# Side-chain replacements in a minibinder against an AraC family regulator

The target was an AraC family transcriptional regulator from Comamonas kerstersii, or possibly one domain of it. Its site comprised a proline-rich loop and neighbouring helices bearing both nonpolar and polar side chains.

Target sequence: MEAIACFIQENLEQAEMPLPVPGDRQRLIEARALLEQNYGQEWSLQSLARAVGLNEKRLQQGFQALYGCSVHACLTRIRLNAAVAMLKRGTSVTETAACCGFANLSHFSRMFRGHTGITPKQCALGISPRIVQQDAPPFLL

Starting binder, 68 residues: MSKEEKKRLIKFLKDVNYIILMTLEDLKEYLAKKGGGSGSAKKAIKEIEELQKEAKKIYKEAVKKILQ

A model of the two together, with the target as the first chain:
Amino acid sequence: MEAIACFIQENLEQAEMPLPVPGDRQRLIEARALLEQNYGQEWSLQSLARAVGLNEKRLQQGFQALYGCSVHACLTRIRLNAAVAMLKRGTSVTETAACCGFANLSHFSRMFRGHTGITPKQCALGISPRIVQQDAPPFLL
Amino acid sequence: MSKEEKKRLIKFLKDVNYIILMTLEDLKEYLAKKGGGSGSAKKAIKEIEELQKEAKKIYKEAVKKILQ
Repeated sequence: MEAIACFIQENLEQAEMPLPVPGDRQRLIEARALLEQNYGQEWSLQSLARAVGLNEKRLQQGFQALYGCSVHACLTRIRLNAAVAMLKRGTSVTETAACCGFANLSHFSRMFRGHTGITPKQCALGISPRIVQQDAPPFLL
Repeated sequence: MSKEEKKRLIKFLKDVNYIILMTLEDLKEYLAKKGGGSGSAKKAIKEIEELQKEAKKIYKEAVKKILQ
């Protein structure tokens, strides 16, 4: 007990942290899975929280803590990874953007290049994208 | 420390503390299921609850010091 208390004492932060309740880890896993299975639809923090039985604060804090990124950043990464797979299979750039839930082709292209280092057209022509590493857990800093 | 560095440190500590609290919730649930209501399992669960309280307190105190 003493060693755990000392470690925690050295690593703590401000009072605005929501408190986890039993089952929250499983709900966060389900939230991630819903994004992975339904990346093409509209998601808000509110709609995802409602779908898994979390409030928005616990979803946001727990998702950040568990996955190292915000819900929206994670969804964007999921969409861009799916876009790589679709482009490699021959889906058009325009159709890929729409299926992945991007409303704007210019925005999609910018995000895709930021994620992969190449344009969607280059990826469709067979140029190999650079895959961005998954987020590191925050405690690995 | 700059204002931005303090914000990043607080965010890091908040994320670490949240994982600790959530992991301790999972451990209590495991002990409740596997311990079958035994006295040693109940005592361990109470000790974990005290650790969760202390973790929250230490977090608040550390944030105060960082913001000082």

Every structure and binding outcome described here was computed, not measured. Each step altered the parent, meaning the best design up to that point.

Step 1. Ile10→Leu, Lys14→Glu and Asp15→Glu were combined in the binder's first helix. Ile10 had no steady contact, Lys14 lay against target Met17 and Gln61, and Asp15 hydrogen-bonded to Gln61 and touched Ala65. The variant was a weaker predicted binder than the parent. It could not be placed reliably, perhaps owing to the added negative charge, though no single cause was isolated.

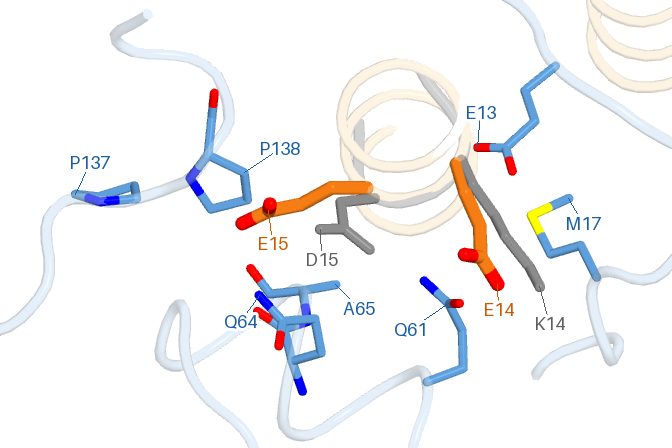
Lys14→Glu and Asp15→Glu overlaid on the parent's pose near target Met17, Gln61 and Ala65, with old side chains gray, new ones orange and target residues blue. In every panel, a dashed line is a polar contact in that particular model; only those that persist from model to model count as bonds in the text.

Step 2. Leu51→Asp, Ile66→Thr and Leu67→Tyr changed three second-helix residues that lacked steady target contacts. With these replacements, the complex was expected to form less readily. No dependable binding arrangement emerged, possibly because the more polar side chains disturbed the binder's own packing.

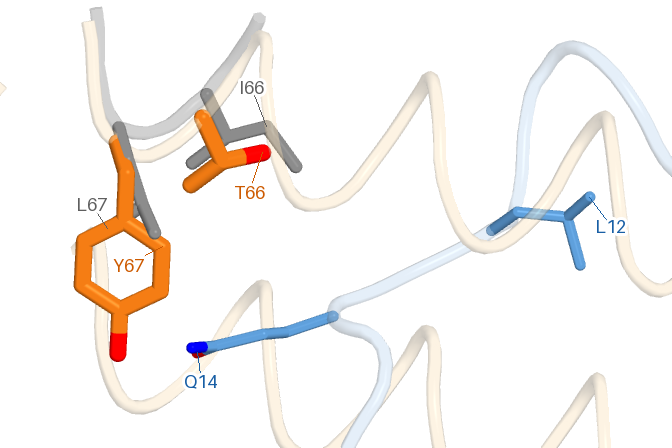
Leu67→Tyr and Ile66→Thr overlaid on the parent's pose near target Leu12 and Gln14.

Step 3. Tyr18→His replaced a ring that touched target Met17, Pro18, Pro20, Gln61, Gly62 and Ala65. The predicted consequence was weakened binding. The binder's position became uncertain, suggesting that a smaller, more polar ring filled the space between loop and helix poorly.

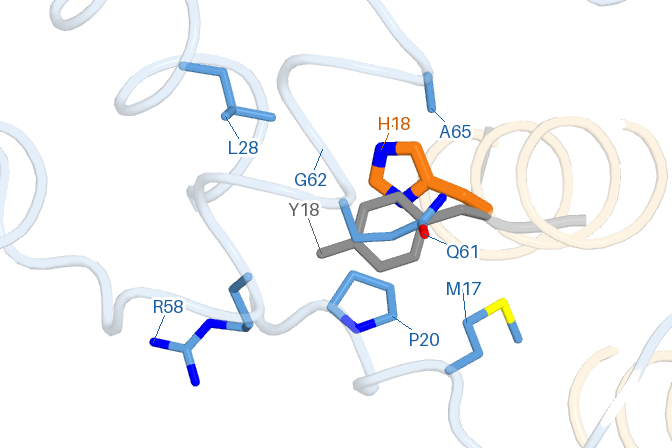
Tyr18→His overlaid on the parent's pose near target Met17, Pro20 and Gln61.

Step 4. Leu51→Arg altered a residue with no lasting target contact. The replacement destabilized the modelled complex and left its geometry unresolved. Both variants with a charge here had fared worse, so the leucine may have supported the binder's fold.

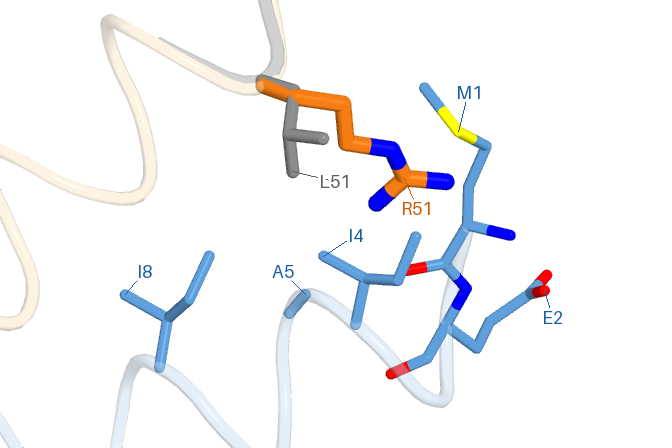
Leu51→Arg overlaid on the parent's pose near target Met1, Ile4 and Ile8.

Step 5. Leu13→Met changed another residue without a steady partner on the target. Predicted binding was unchanged relative to the parent, which was kept. Methionine also made no regular contact and presumably served as a similar nonpolar filler.

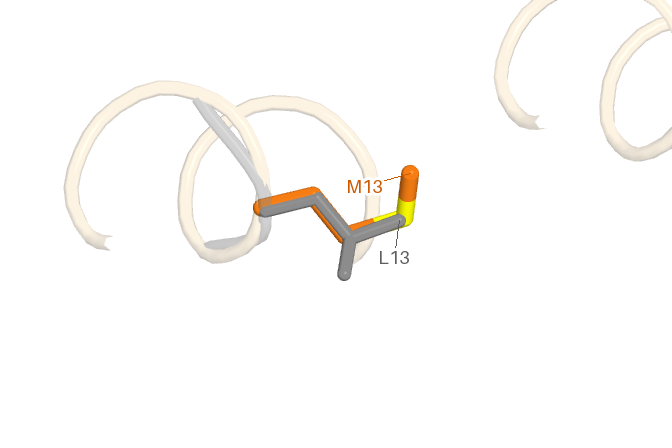
Leu13→Met, with no target residue close enough to draw.

Step 6. Ile58→Val shortened a second-helix side chain that did not consistently reach the target. The variant was predicted to be an equally effective binder and was not carried forward. Valine gained no contact, and the missing methyl group apparently mattered little.

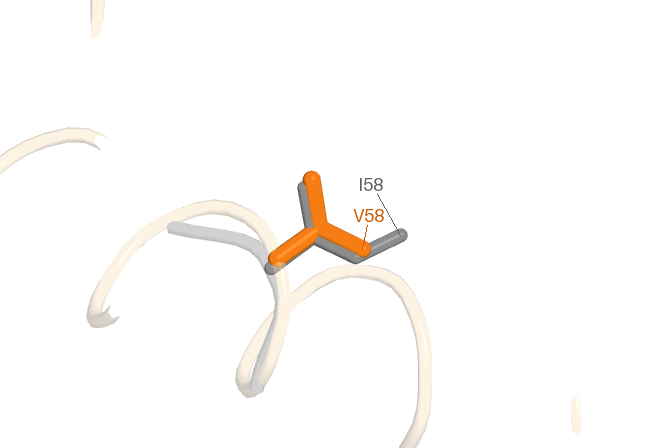
Ile58→Val, with no target residue near enough to show.

Step 7. Asp15→Asn removed the charge from a residue that hydrogen-bonded to target Gln61 and touched Ala65. The complex was expected to form more readily, and the variant became the parent. Asn15 kept both contacts and added target Gln64. A neutral amide may have been easier to bury beside these glutamines than a carboxylate.

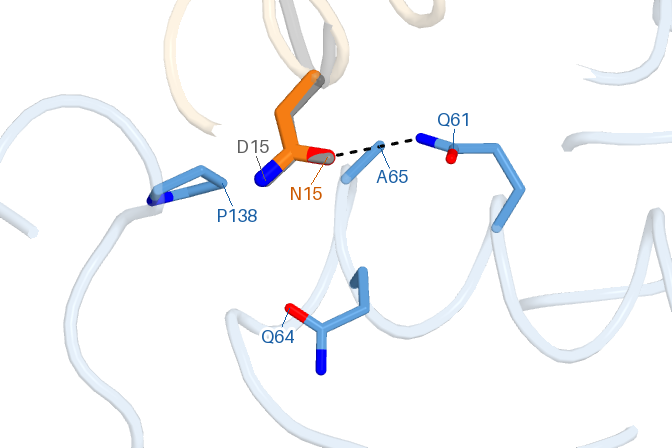
Asp15→Asn beside target Gln61, Gln64 and Ala65.

Step 8. Asn15→Phe replaced that amide at target Gln61, Gln64 and Ala65. The computed consequence was greatly weakened binding, with no trustworthy placement. Phenylalanine could not supply the hydrogen bond and was probably too bulky.

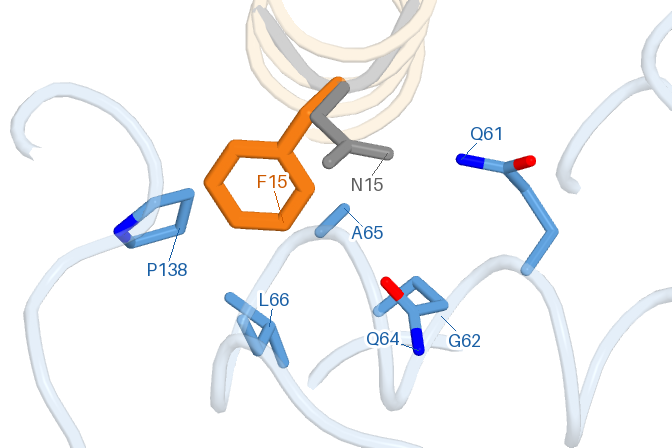
Asn15→Phe overlaid on the parent's pose near target Gln61, Gln64 and Ala65.

Step 9. Tyr18→Phe removed the hydroxyl from the ring lying between the target's loop and its Gln61, Gly62 and Ala65. This strongly destabilized the predicted complex. The hydroxyl seemed to matter in this parent, but there was no reliable structure to show why.

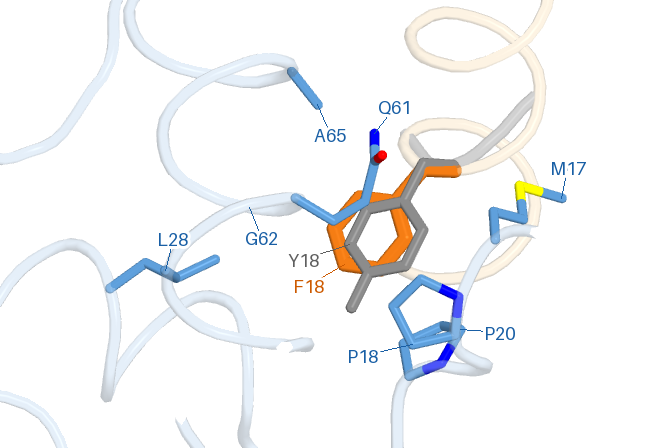
Tyr18→Phe overlaid on the parent's pose near target Met17, Pro20 and Ala65.

Step 10. Glu29→Tyr changed a residue that only grazed target Pro22 and Gly23. Predicted binding was much weaker than the parent's. The binder found no settled position, and such slight original contacts did not explain so large a loss.

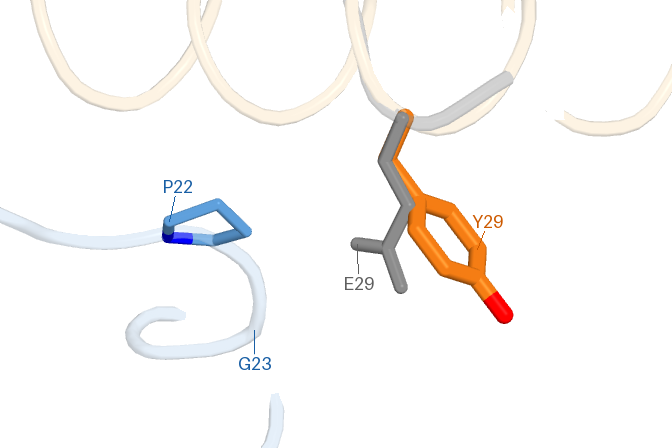
Glu29→Tyr overlaid on the parent's pose near target Pro22 and Gly23.

Step 11. Tyr18→Ile put a branched side chain in place of the ring spanning the target's loop and its Gln61 helix. The variant was a weaker predicted binder. Ile18 still met target Met17, Gln61 and Ala65 but lost Pro18, Pro20 and Gly62, and binder Asn15 lost its hydrogen bond. New second-helix contacts apparently could not make up for the ring's reach.

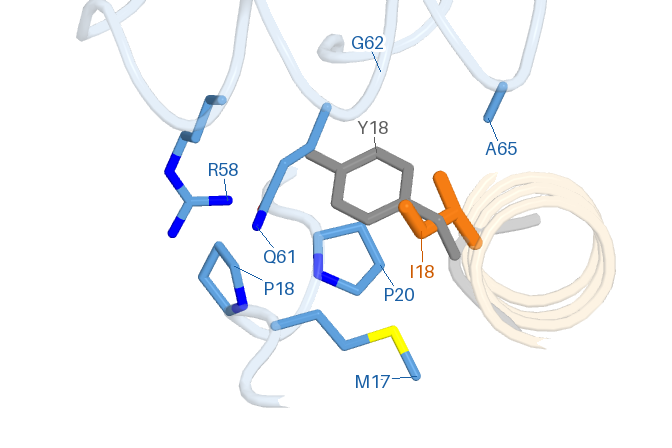
Tyr18→Ile among target Met17, Pro18, Pro20 and Gln61.

Step 12. Thr23→Asp replaced a hydrogen-bond partner of target Arg25. The complex was expected to form more readily, making this the new parent. Asp23 formed a salt bridge with Arg25, while binder Asp26 traded its own bridge for a hydrogen bond to the target's Gly23 backbone. Binder Glu29 settled against target Pro22, although binder Tyr59 lost a backbone hydrogen bond. Position 23 was likely the better place from which to pair with the arginine.

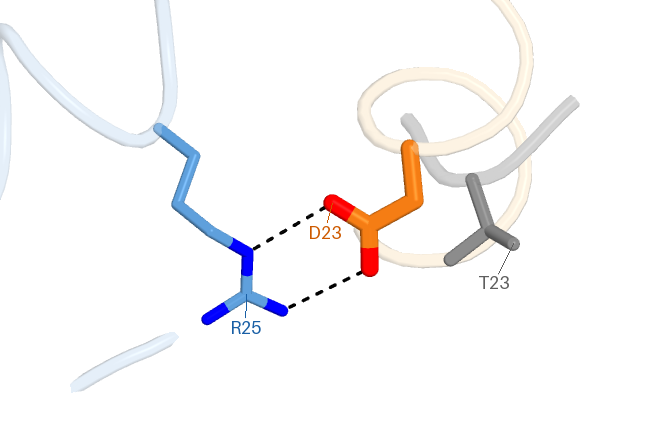
Thr23→Asp beside target Arg25.

Step 13. Tyr18→Phe was tried in the new parent, where tyrosine still touched target Met17, Pro18, Pro20, Gln61, Gly62 and Ala65. The predicted consequence was weakened binding. Phe18 lost Met17 and Ala65, and binder Asp26 returned from target Gly23 to Arg25. The hydroxyl may have helped seat the ring in this arrangement.

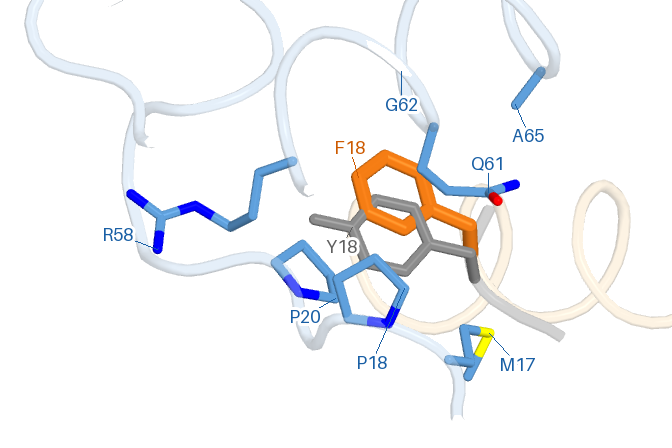
Tyr18→Phe among target Met17, Pro20, Gln61 and Ala65.

Step 14. Glu29→Tyr was repeated, with the glutamate now resting on target Pro22. It destabilized the modelled complex. Tyr29 rested on the same proline, so the contacts offered no explanation.

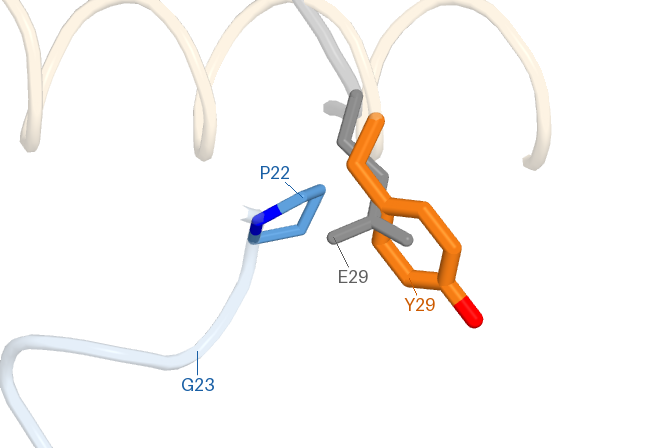
Glu29→Tyr beside target Pro22 and Gly23.

Step 15. Asn17→Leu changed a residue that merely brushed target Met17. Predicted binding improved relative to the parent, and the replacement was kept. Leu17 packed against the methionine, whose nonpolar side chain probably suited leucine better than an amide.

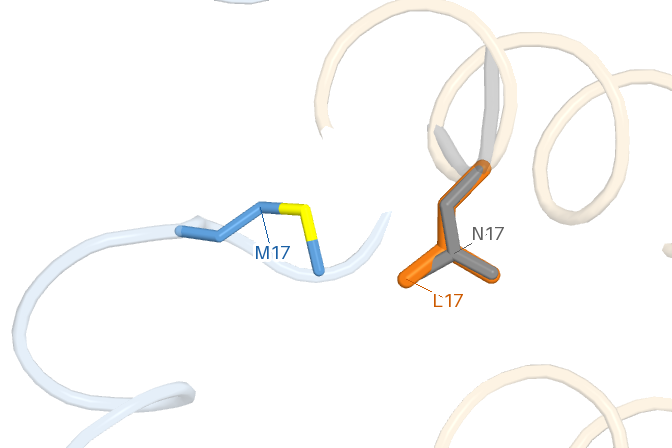
Asn17→Leu beside target Met17.

Step 16. Leu9→Met, Leu17→Ile and Ile19→Val came together. Leu9 had no steady contact, Leu17 touched target Met17, and Ile19 touched target Ala65 and Leu66. The variant was computed to be a weaker binder. Met9 stayed out of contact and Ile17 kept Met17, but Val19 lost Leu66. The binder also shifted, gaining target Phe7 while losing contacts at Pro22, Gly23 and Asp24. The shorter valine may have contributed, though its effect was not isolated.

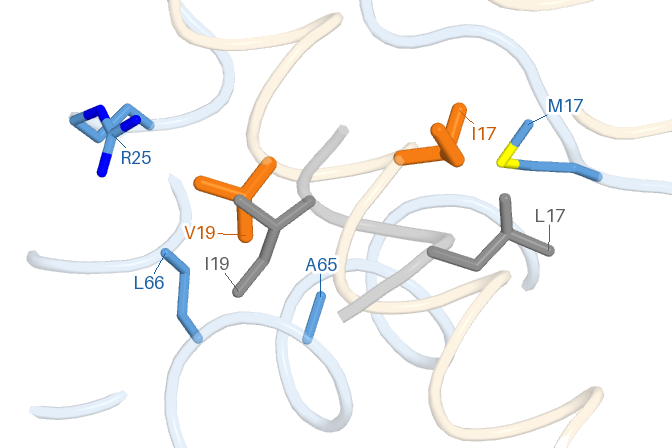
Ile19→Val and Leu17→Ile near target Met17, Ala65 and Leu66.

Step 17. Tyr18→Phe, Glu29→Tyr and Lys56→Met were combined. Tyr18 lay between the target's loop and Gln61 helix, Glu29 touched target Pro22, and Lys56 scarcely reached target Leu19. The complex was expected to form more readily, and all three replacements entered the parent. Phe18 kept the tyrosine's partners except Ala65, Tyr29 stayed on Pro22, and Met56 packed against target Met17 and Leu19. The binder shifted, bringing its Lys3 and Lys7 onto target Phe7 and its Lys11 into a hydrogen bond with target Gln64. The first two replacements had each fared worse alone, so the methionine or the shift may have accommodated them, but Lys56→Met was never tested separately.

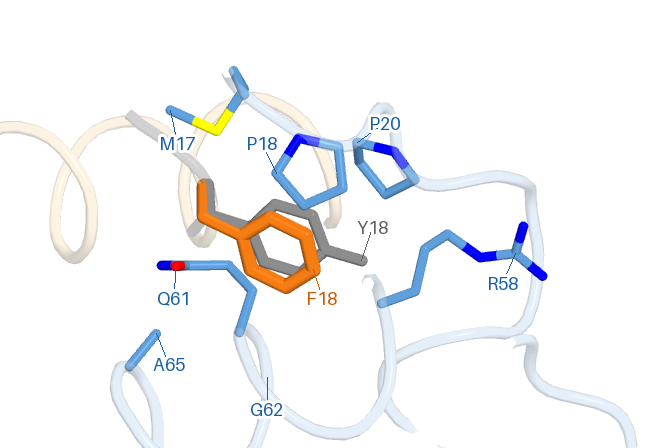
Tyr18→Phe among target Met17, Pro18, Pro20 and Gln61.

Step 18. Leu21→Phe enlarged a side chain resting on target Met17 and Pro20. The predicted consequence was preserved binding, and the parent stayed. Phe21 added target Leu19, but binder Met56 and Tyr59 lost target Met17, so gains and losses plausibly cancelled.

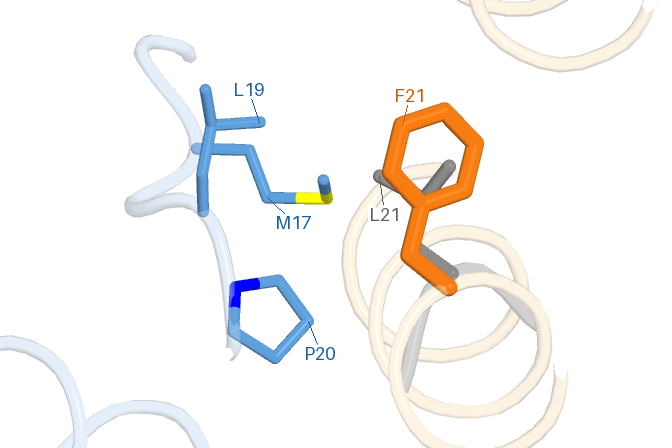
Leu21→Phe beside target Met17, Leu19 and Pro20.

Step 19. Lys7→Tyr, Asn15→Ile and Glu25→Gly were made together. Lys7 touched target Phe7, Asn15 hydrogen-bonded to target Gln61, and Glu25 lay along target Pro20, Val21 and Pro22. Predicted binding was far weaker than the parent's, with no credible placement. Losing the amide and putting flexible glycine in a helix could both have hurt, but the effects were not separated.

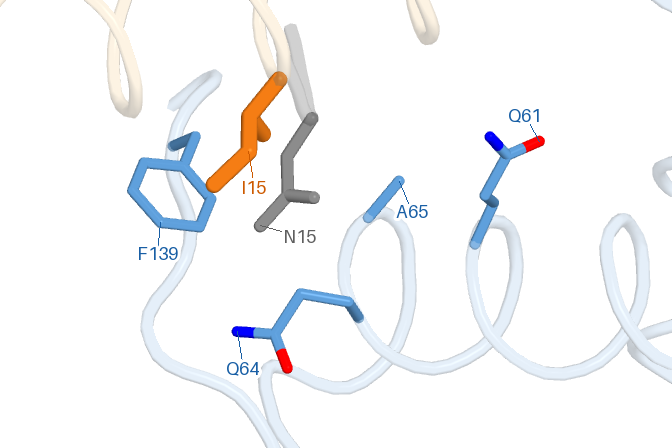
Asn15→Ile near target Gln61, Gln64 and Ala65.

The best design came from step 17 and was predicted to bind far better than the start. It carried Asp15→Asn, Asn17→Leu, Tyr18→Phe, Thr23→Asp, Glu29→Tyr and Lys56→Met.

Final sequence: MSKEEKKRLIKFLKNVLFIILMDLEDLKYYLAKKGGGSGSAKKAIKEIEELQKEAMKIYKEAVKKILQ

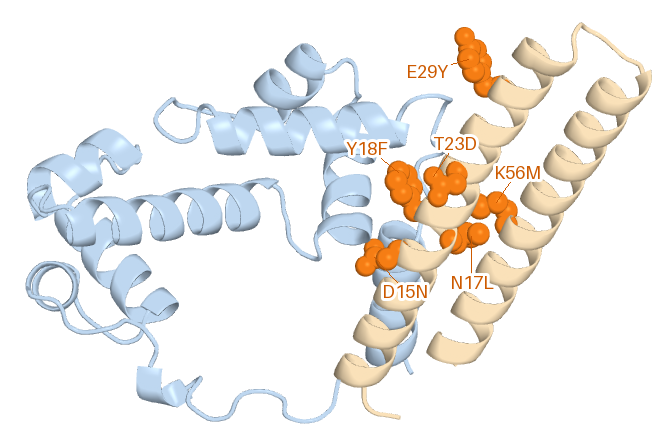
The final complex, with the target pale blue, the binder pale orange and side chains that differ from the start as orange spheres.

The predictions favored a first helix with a small neutral amide at binder position 15 for target Gln61, a carboxylate at 23 for target Arg25, and leucine at 17 for target Met17. Position 18 did best with a six-membered aromatic ring between the target's loop and helix. Binder Ile19, Leu21 and Met22 supplied nonpolar packing around it, while Met56 and Tyr59 covered target Met17 from the second helix.

The predictions disfavored bulky nonpolar residues at binder position 15, histidine or isoleucine at 18, and charge at 51. Binder Phe18 and Tyr29 were favored only together and alongside Met56, never as single replacements.